A tyrosine on a β-strand, with room for both ring packing and hydrogen bonding, is the landmark of this site on a GldM C-terminal domain-containing protein from Bacteroidales. The binder is a nanobody, with loops CDR1, CDR2 and CDR3. Every structure and outcome here comes from computer prediction, not from experiment.

Target: MRALPNPTPYIEYTDVNGNPVMFKGGSLSKSVLVNAPGIKAAIDDGILNIPFQVTGFRTVFFDSMGNAIPEISNGSRFSERQKEQIRRLQHGKYFYISGVKAIGPDGLEREIAVIEVRVS

Starting nanobody: QVQLQESGGGLVAAGGSLRLSCAASGNIDSIFLLGWYRQAPGKERELVASIVSGRIPRYADSVKGRFTISRDNAKNTVYLAMASLKPEDTAVYYCAAHVFDEGGGGELSGELDTYWGQGTQVTVSS

Here is the predicted structure of the unmutated complex.
Amino acid sequence: MRALPNPTPYIEYTDVNGNPVMFKGGSLSKSVLVNAPGIKAAIDDGILNIPFQVTGFRTVFFDSMGNAIPEISNGSRFSERQKEQIRRLQHGKYFYISGVKAIGPDGLEREIAVIEVRVS
Amino acid sequence: QVQLQESGGGLVAAGGSLRLSCAASGNIDSIFLLGWYRQAPGKERELVASIVSGRIPRYADSVKGRFTISRDNAKNTVYLAMASLKPEDTAVYYCAAHVFDEGGGGELSGELDTYWGQGTQVTVSS
């Protein structure tokens, strides 16, 4: 009867050994980011494994003056503008995935945690 | 709406330390990034340090290793601990909150509002 706890947002990618990896922040290459199937969300705490549907998110990039440049996706996939912004980032620069909206099997939508991404 | 109140500025000798405070109130759960900016006489305002969603600190190269940004979530206060101060750190320091404007109907906003504190003077004497 209680609402589920908040899920963790992540990007799933395949490592060099062919295994899926849940990227929850840190460094990730441009090619993995641009080719990712999208942002996912789940409770995966070793006891529960409950996927959530991501229904929207935004990316935040910063220009050389420190101004924030937000971009919206209305689904779980990076938009083409977001992908282009990722391709243009210099090595070692960061962007953020924020405002992730996720709906679980309880039917409740929630906004969940930020992912910090350093482009490698 | 977010309100910011800065404190902790003053006069300090080179090599000294100060801690600035920025108390946030209002719709603080919507804050994406809290930051400290500074503006020296005749210069443009620059980002000094920032905290994204209260967790991830960043620093300008000129202050790395000397300044530390931190947040006390219980007090909704962000601090800038400044050590090894130099005369070139003399400036008005501003706290800023960058907030996405969350519209009605649950739609994500692509627009960013910035709320500024009034500034606090830091003067480092040689």

Numbering runs sequentially along each chain, not by an antibody scheme. Each candidate adds mutations to the incumbent, the best design so far. The starting nanobody, which the prediction cannot place reliably on the target, is the first incumbent.

## Candidate 1

What does F100W/L112I do in CDR3? Predicted binding is essentially unchanged, and the starting design stays. A larger aromatic ring and a differently branched aliphatic side chain still leave the nanobody without a dependable position, so there are no contacts to interpret.

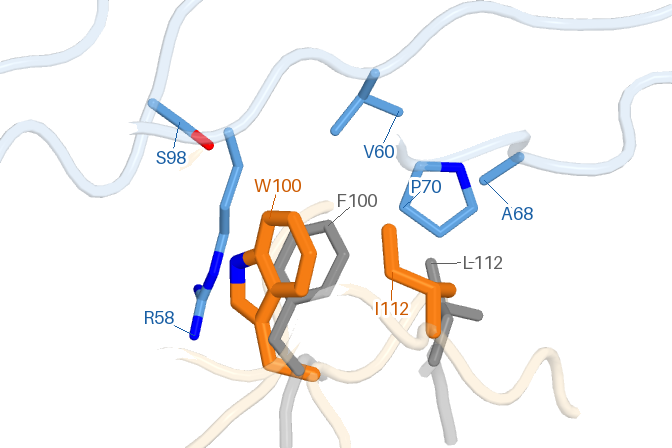
F100W/L112I near target Arg58, Val60 and Pro70, with old side chains gray, new ones orange and target residues blue. Throughout, dashed lines are the polar contacts of just the one model drawn; the text follows the consensus of the predictions, so the two can differ.

## Candidate 2

How does S53N/F100W fare? It is predicted to bind better and becomes the incumbent. A defined complex emerges, with CDR2's Asn53 against target Val114 and CDR3's Trp100 against target Arg58, Val60 and Pro70. A broad indole suits these nonpolar surfaces and arginine's long stem. Candidate 1 also carried Trp100, however, so either Asn53 contributes or Ile112 masked a benefit.

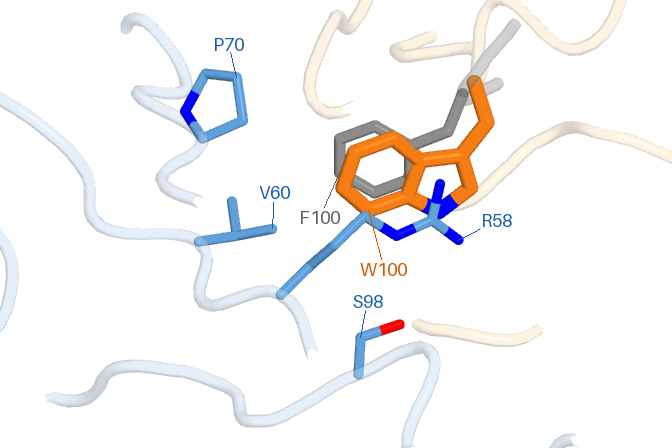
F100W beside target Arg58, Val60, Pro70 and Ser98.

## Candidate 3

What follows from F32M/L108R/G110Y? Predicted binding is far weaker, and no reliable arrangement remains. In the incumbent, CDR1's Phe32 lies against target Val60, Tyr96 and Ser98. In CDR3, Leu108 rests on target Lys101, and Gly110 grazes Pro70 and Ile72. Losing a flat ring, placing a positive charge beside lysine and crowding a glycine position are all plausible costs.

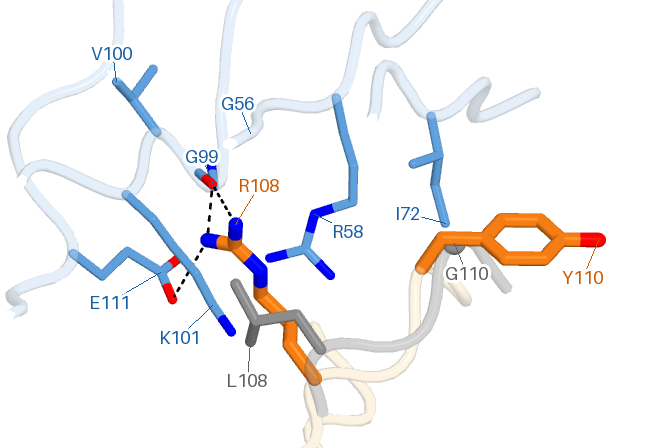
L108R/G110Y near target Arg58, Ile72, Lys101 and Glu111.

## Candidate 4

Where does F32Q/E102Y/L108P land? It comes out far behind in the prediction, with no settled placement. Polar glutamine replaces the packing ring of Phe32, and tyrosine cannot reproduce the salt bridge from CDR3's Glu102 to target Arg58. Proline shortens the side chain facing target Lys101 and constrains the loop. Any of these could be responsible.

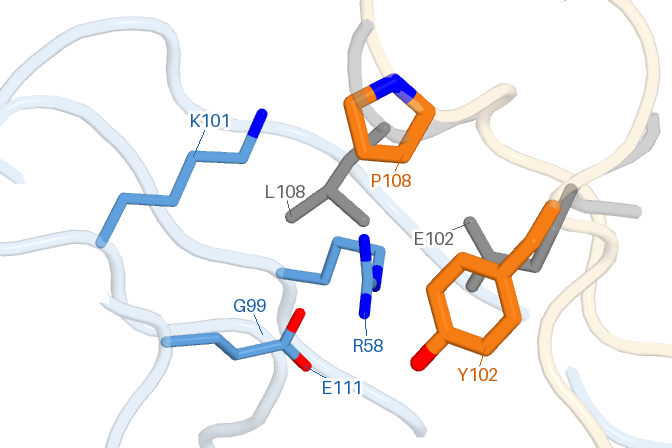
L108P/E102Y near target Arg58, Gly99, Lys101 and Glu111.

## Candidate 5

What is the effect of I31V/P57I/H98D? The trio is predicted to stabilize the complex and is carried forward. Binder positions 31 in CDR1 and 57 in CDR2 make no lasting target contact before or after, while CDR3's Asp98 only brushes the target Ala68 that histidine leaned on. Binder Ile56, however, gains packing against target Val114. Removing the neighboring proline may let CDR2 settle closer, though no mutation is tested alone.

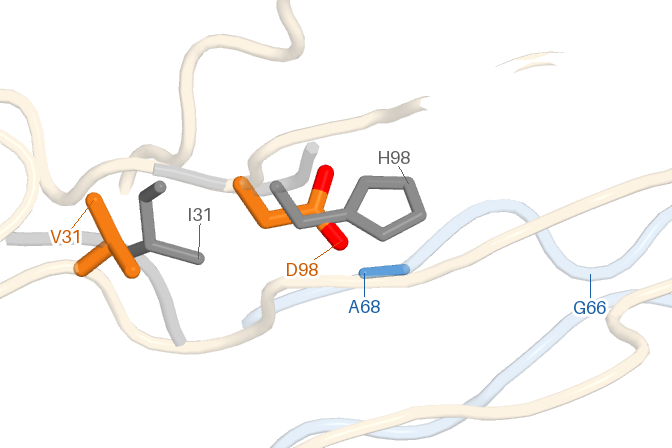
H98D/I31V with target Gly66 and Ala68.

## Candidate 6

How does the complex respond to F32L/R55N/G110K? It is predicted to bind much worse. Leu32 keeps target Val60 but loses Tyr96 and Ser98, and CDR2's Asn55 drops arginine's hydrogen bond to the target Val114 backbone. Framework Tyr37 also loses its packing on target Gly66. Lys110 gains packing against target Pro70 and Ile72 and a salt bridge to Glu71, but these apparently cannot compensate.

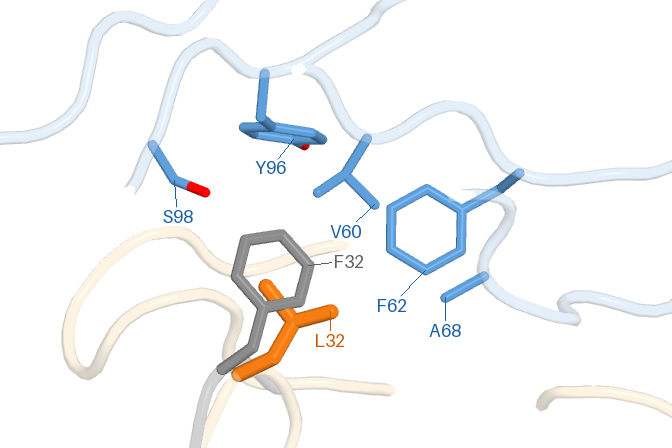
F32L among target Val60, Phe62, Tyr96 and Ser98.

## Candidate 7

What comes of R58H/G110R/L112A? The set is predicted to destabilize the complex severely, leaving its geometry uncertain. The binder's own Arg58, in CDR2, had packed against target Tyr94 and paired with Glu116, despite the like charge of nearby Arg118. Histidine is shorter and mostly neutral, a poor substitute for that pairing. Alanine also trims away the leucine resting on target Pro70, while arginine adds bulk at binder position 110.

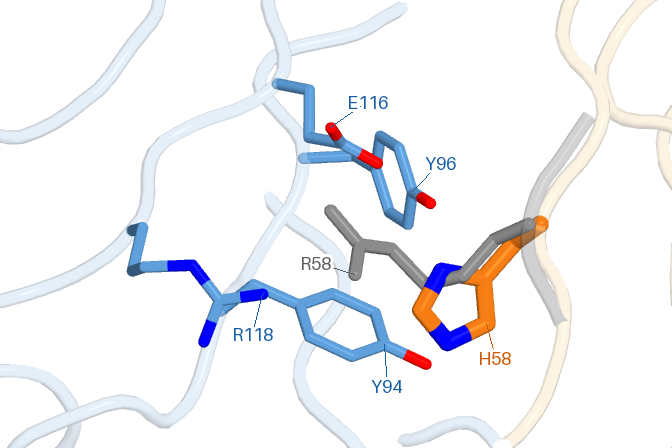
R58H, overlaid on the incumbent's pose, near target Tyr94, Tyr96, Glu116 and Arg118.

## Candidate 8

How does R55I/I56N/S109Q compare? Predicted binding is weaker. Binder Ile56 had lain across target Tyr96, Val114 and Glu116, but polar asparagine holds none of them, and Ile55 cannot make arginine's hydrogen bond. Binder Phe32 also loses target Ser98, and binder Arg58 loses its salt bridge. CDR3's Gln109 preserves a hydrogen bond to target Arg58 through its backbone, so the damage probably centers on CDR2.

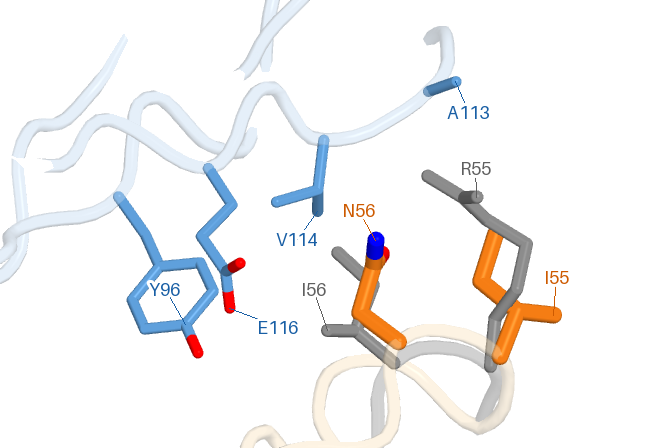
I56N/R55I beside target Tyr96, Ala113, Val114 and Glu116.

## Candidate 9

What happens with R55H/E102R/G110S? The prediction puts it about level with the incumbent, which stays. His55 loses the hydrogen bond to target Val114, Arg102 loses the salt bridge to target Arg58, and binder Phe32 slips off Ser98. Ser110 now sits against target Ile72, and the like-charge encounter between binder Arg58 and target Arg118 disappears. The lost polar links seem dispensable, or at least easily offset.

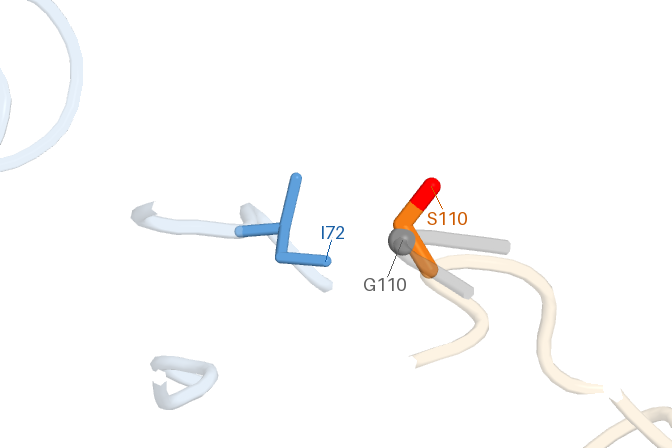
G110S next to target Ile72.

## Candidate 10

What does I28L/S30N/D101E bring? It comes out ahead in the prediction and takes over as incumbent. Neither the CDR1 positions, 28 and 30, nor CDR3 position 101 touches the target consistently, before or after. Binder Glu102 even gives up its salt bridge to target Arg58. The contacts do not explain the gain, which might reflect loop shape.

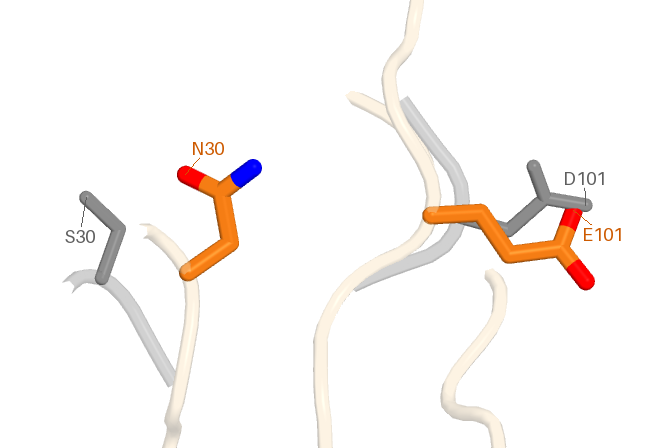
D101E/S30N, with no target residue near enough to be drawn.

## Candidate 11

How does F32L/I56Y/R58Q perform? It is predicted to bind worse. Leu32 again keeps only target Val60, whereas Tyr56 preserves isoleucine's partners. Gln58 trades arginine's hydrogen bond and packing with target Tyr94, and its Glu116 salt bridge, for a hydrogen bond to Tyr96.

Framework Leu47 gains contact with target Met65 and Gly66, but binder Tyr37, Glu44 and Leu112 lose packing on Gly66, Met65 and Val60, respectively. The changes at 32 and 58 are the likelier causes.

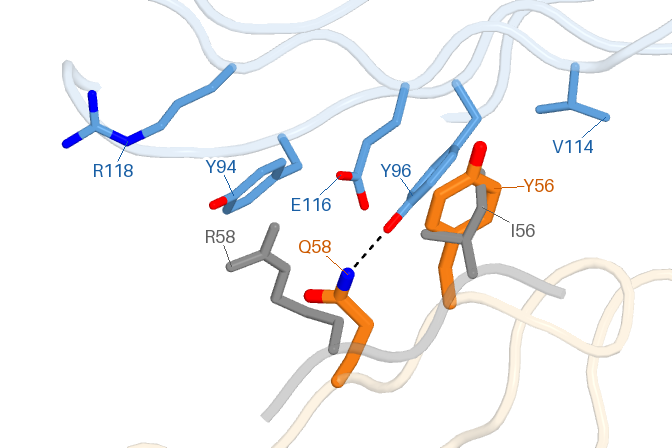
I56Y/R58Q facing target Tyr94, Tyr96, Val114, Glu116 and Arg118.

## Candidate 12

What is the result of V52G/R58H/L108R? It falls far behind in the prediction and cannot be placed with confidence. Glycine removes the CDR2 valine touching target Tyr96, and histidine again displaces the arginine serving Tyr94 and Glu116. In this incumbent, Leu108 nestles among target Gly56, Phe57, Arg58, Ile72 and Lys101. That patch, edged with positive charges, probably suits leucine better than arginine.

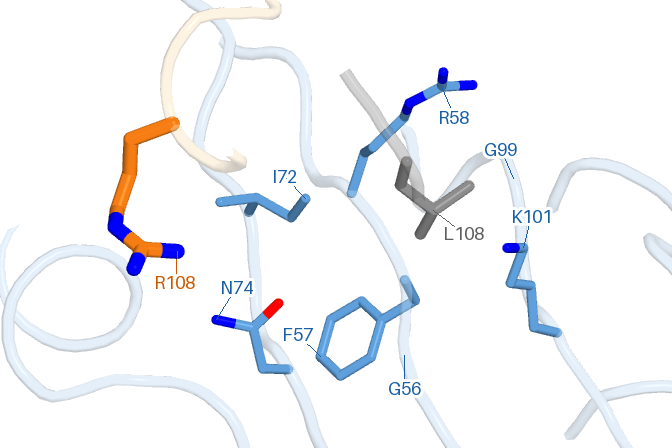
L108R, overlaid on the incumbent's pose, among target Gly56, Phe57, Arg58, Ile72 and Lys101.

## Candidate 13

Where does F32G/G106Q/E107Y leave the nanobody? It is predicted to bind far worse, with no trustworthy docking position. Glycine strips away the ring covering target Val60, Tyr96 and Ser98. In CDR3, Gly106 had made a backbone hydrogen bond to target Lys101, perhaps in a conformation that glutamine adopts less readily. Tyr107 also removes a negative charge that skimmed the same lysine.

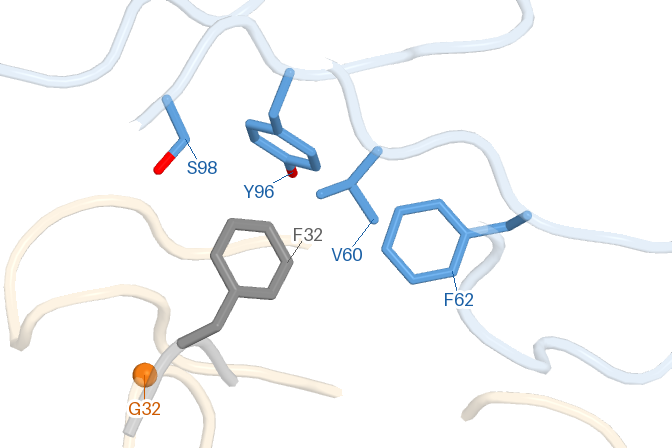
F32G, overlaid on the incumbent's pose, near target Val60, Phe62, Tyr96 and Ser98.

## Candidate 14

What about R58N/D98Y/E107K? Predicted binding is much weaker. Asn58 retains the hydrogen bond and packing with target Tyr94 but loses the Glu116 salt bridge. Lys107 no longer touches target Lys101, possibly through repulsion, and binder Tyr37 loses packing on Gly66. Tyr98 adds packing against target Phe62 and Ala68 and a hydrogen bond to the Gly66 backbone, so fresh contacts alone are no guarantee.

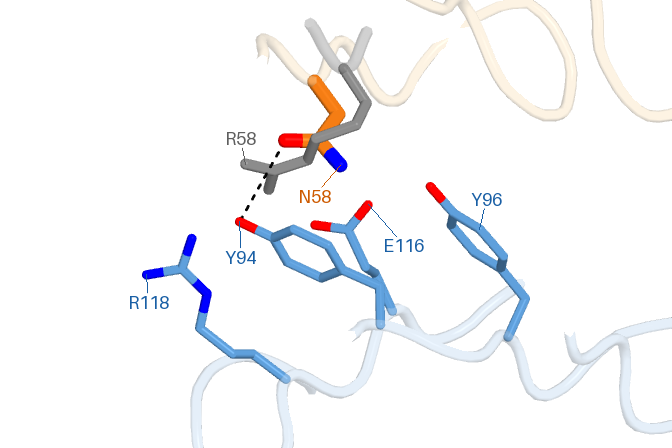
R58N near target Tyr94, Tyr96, Glu116 and Arg118.

## Candidate 15

How does V52I/R55P/R58Y turn out? It is predicted to destabilize the complex. Ile52 maintains valine's packing against target Tyr96, and Pro55 gives up what is now only a glancing contact with Val114. Tyr58 merely grazes target Tyr96, abandoning Tyr94 and Glu116. That looks like the main loss, although proline could also distort CDR2.

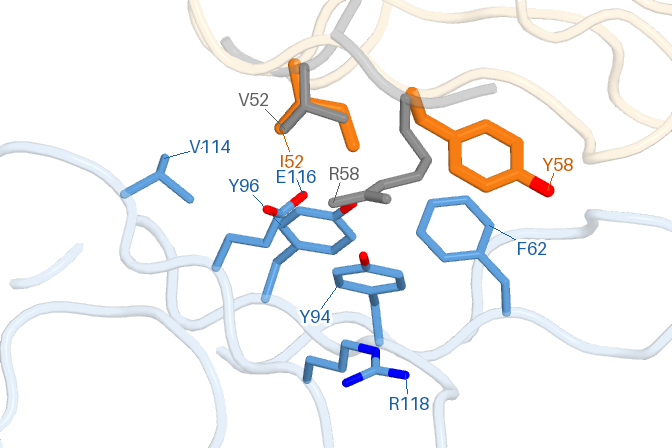
R58Y/V52I among target Tyr94, Tyr96, Val114, Glu116 and Arg118.

## What this target wants

The best design is candidate 10, which combines S53N/F100W, I31V/P57I/H98D and I28L/S30N/D101E. It is predicted to bind far better than the start, with moderate confidence in the interface.

Final nanobody: QVQLQESGGGLVAAGGSLRLSCAASGNLDNVFLLGWYRQAPGKERELVASIVNGRIIRYADSVKGRFTISRDNAKNTVYLAMASLKPEDTAVYYCAADVWEEGGGGELSGELDTYWGQGTQVTVSS

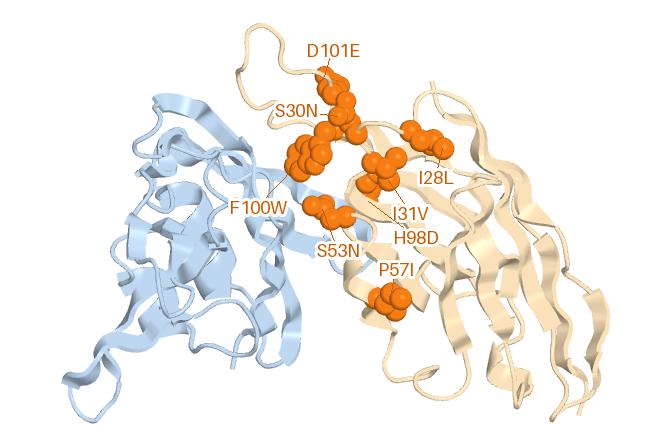
The final complex, with the target pale blue, the binder pale orange and side chains that differ from the start as orange spheres.

The predictions favor nonpolar coverage of the target's strands. Binder Phe32 supplies an aromatic ring over Val60, Tyr96 and Ser98, while Val52 and Ile56 add hydrophobic contact with Tyr96, and Asn53 and Ile56 meet Val114. In CDR3, Trp100 and Leu112 cover target Val60 and Pro70, and Leu108 occupies the patch by Phe57, Ile72 and Lys101.

The favored polar anchor is binder Arg58, long and positive enough to engage both target Tyr94 and Glu116. The backbones of binder Gly106 and Ser109 hydrogen-bond to target Lys101 and Arg58, and framework Tyr37, Glu44 and Arg45 hold the target's Met65 to Asn67 stretch.

Because mutations always come in groups, the warnings are inferences. The predictions disfavor replacing binder Phe32 or Arg58, putting a small polar residue at 56, placing arginine or proline at 108, or adding bulk at 110. They appear more forgiving at 55 and 102.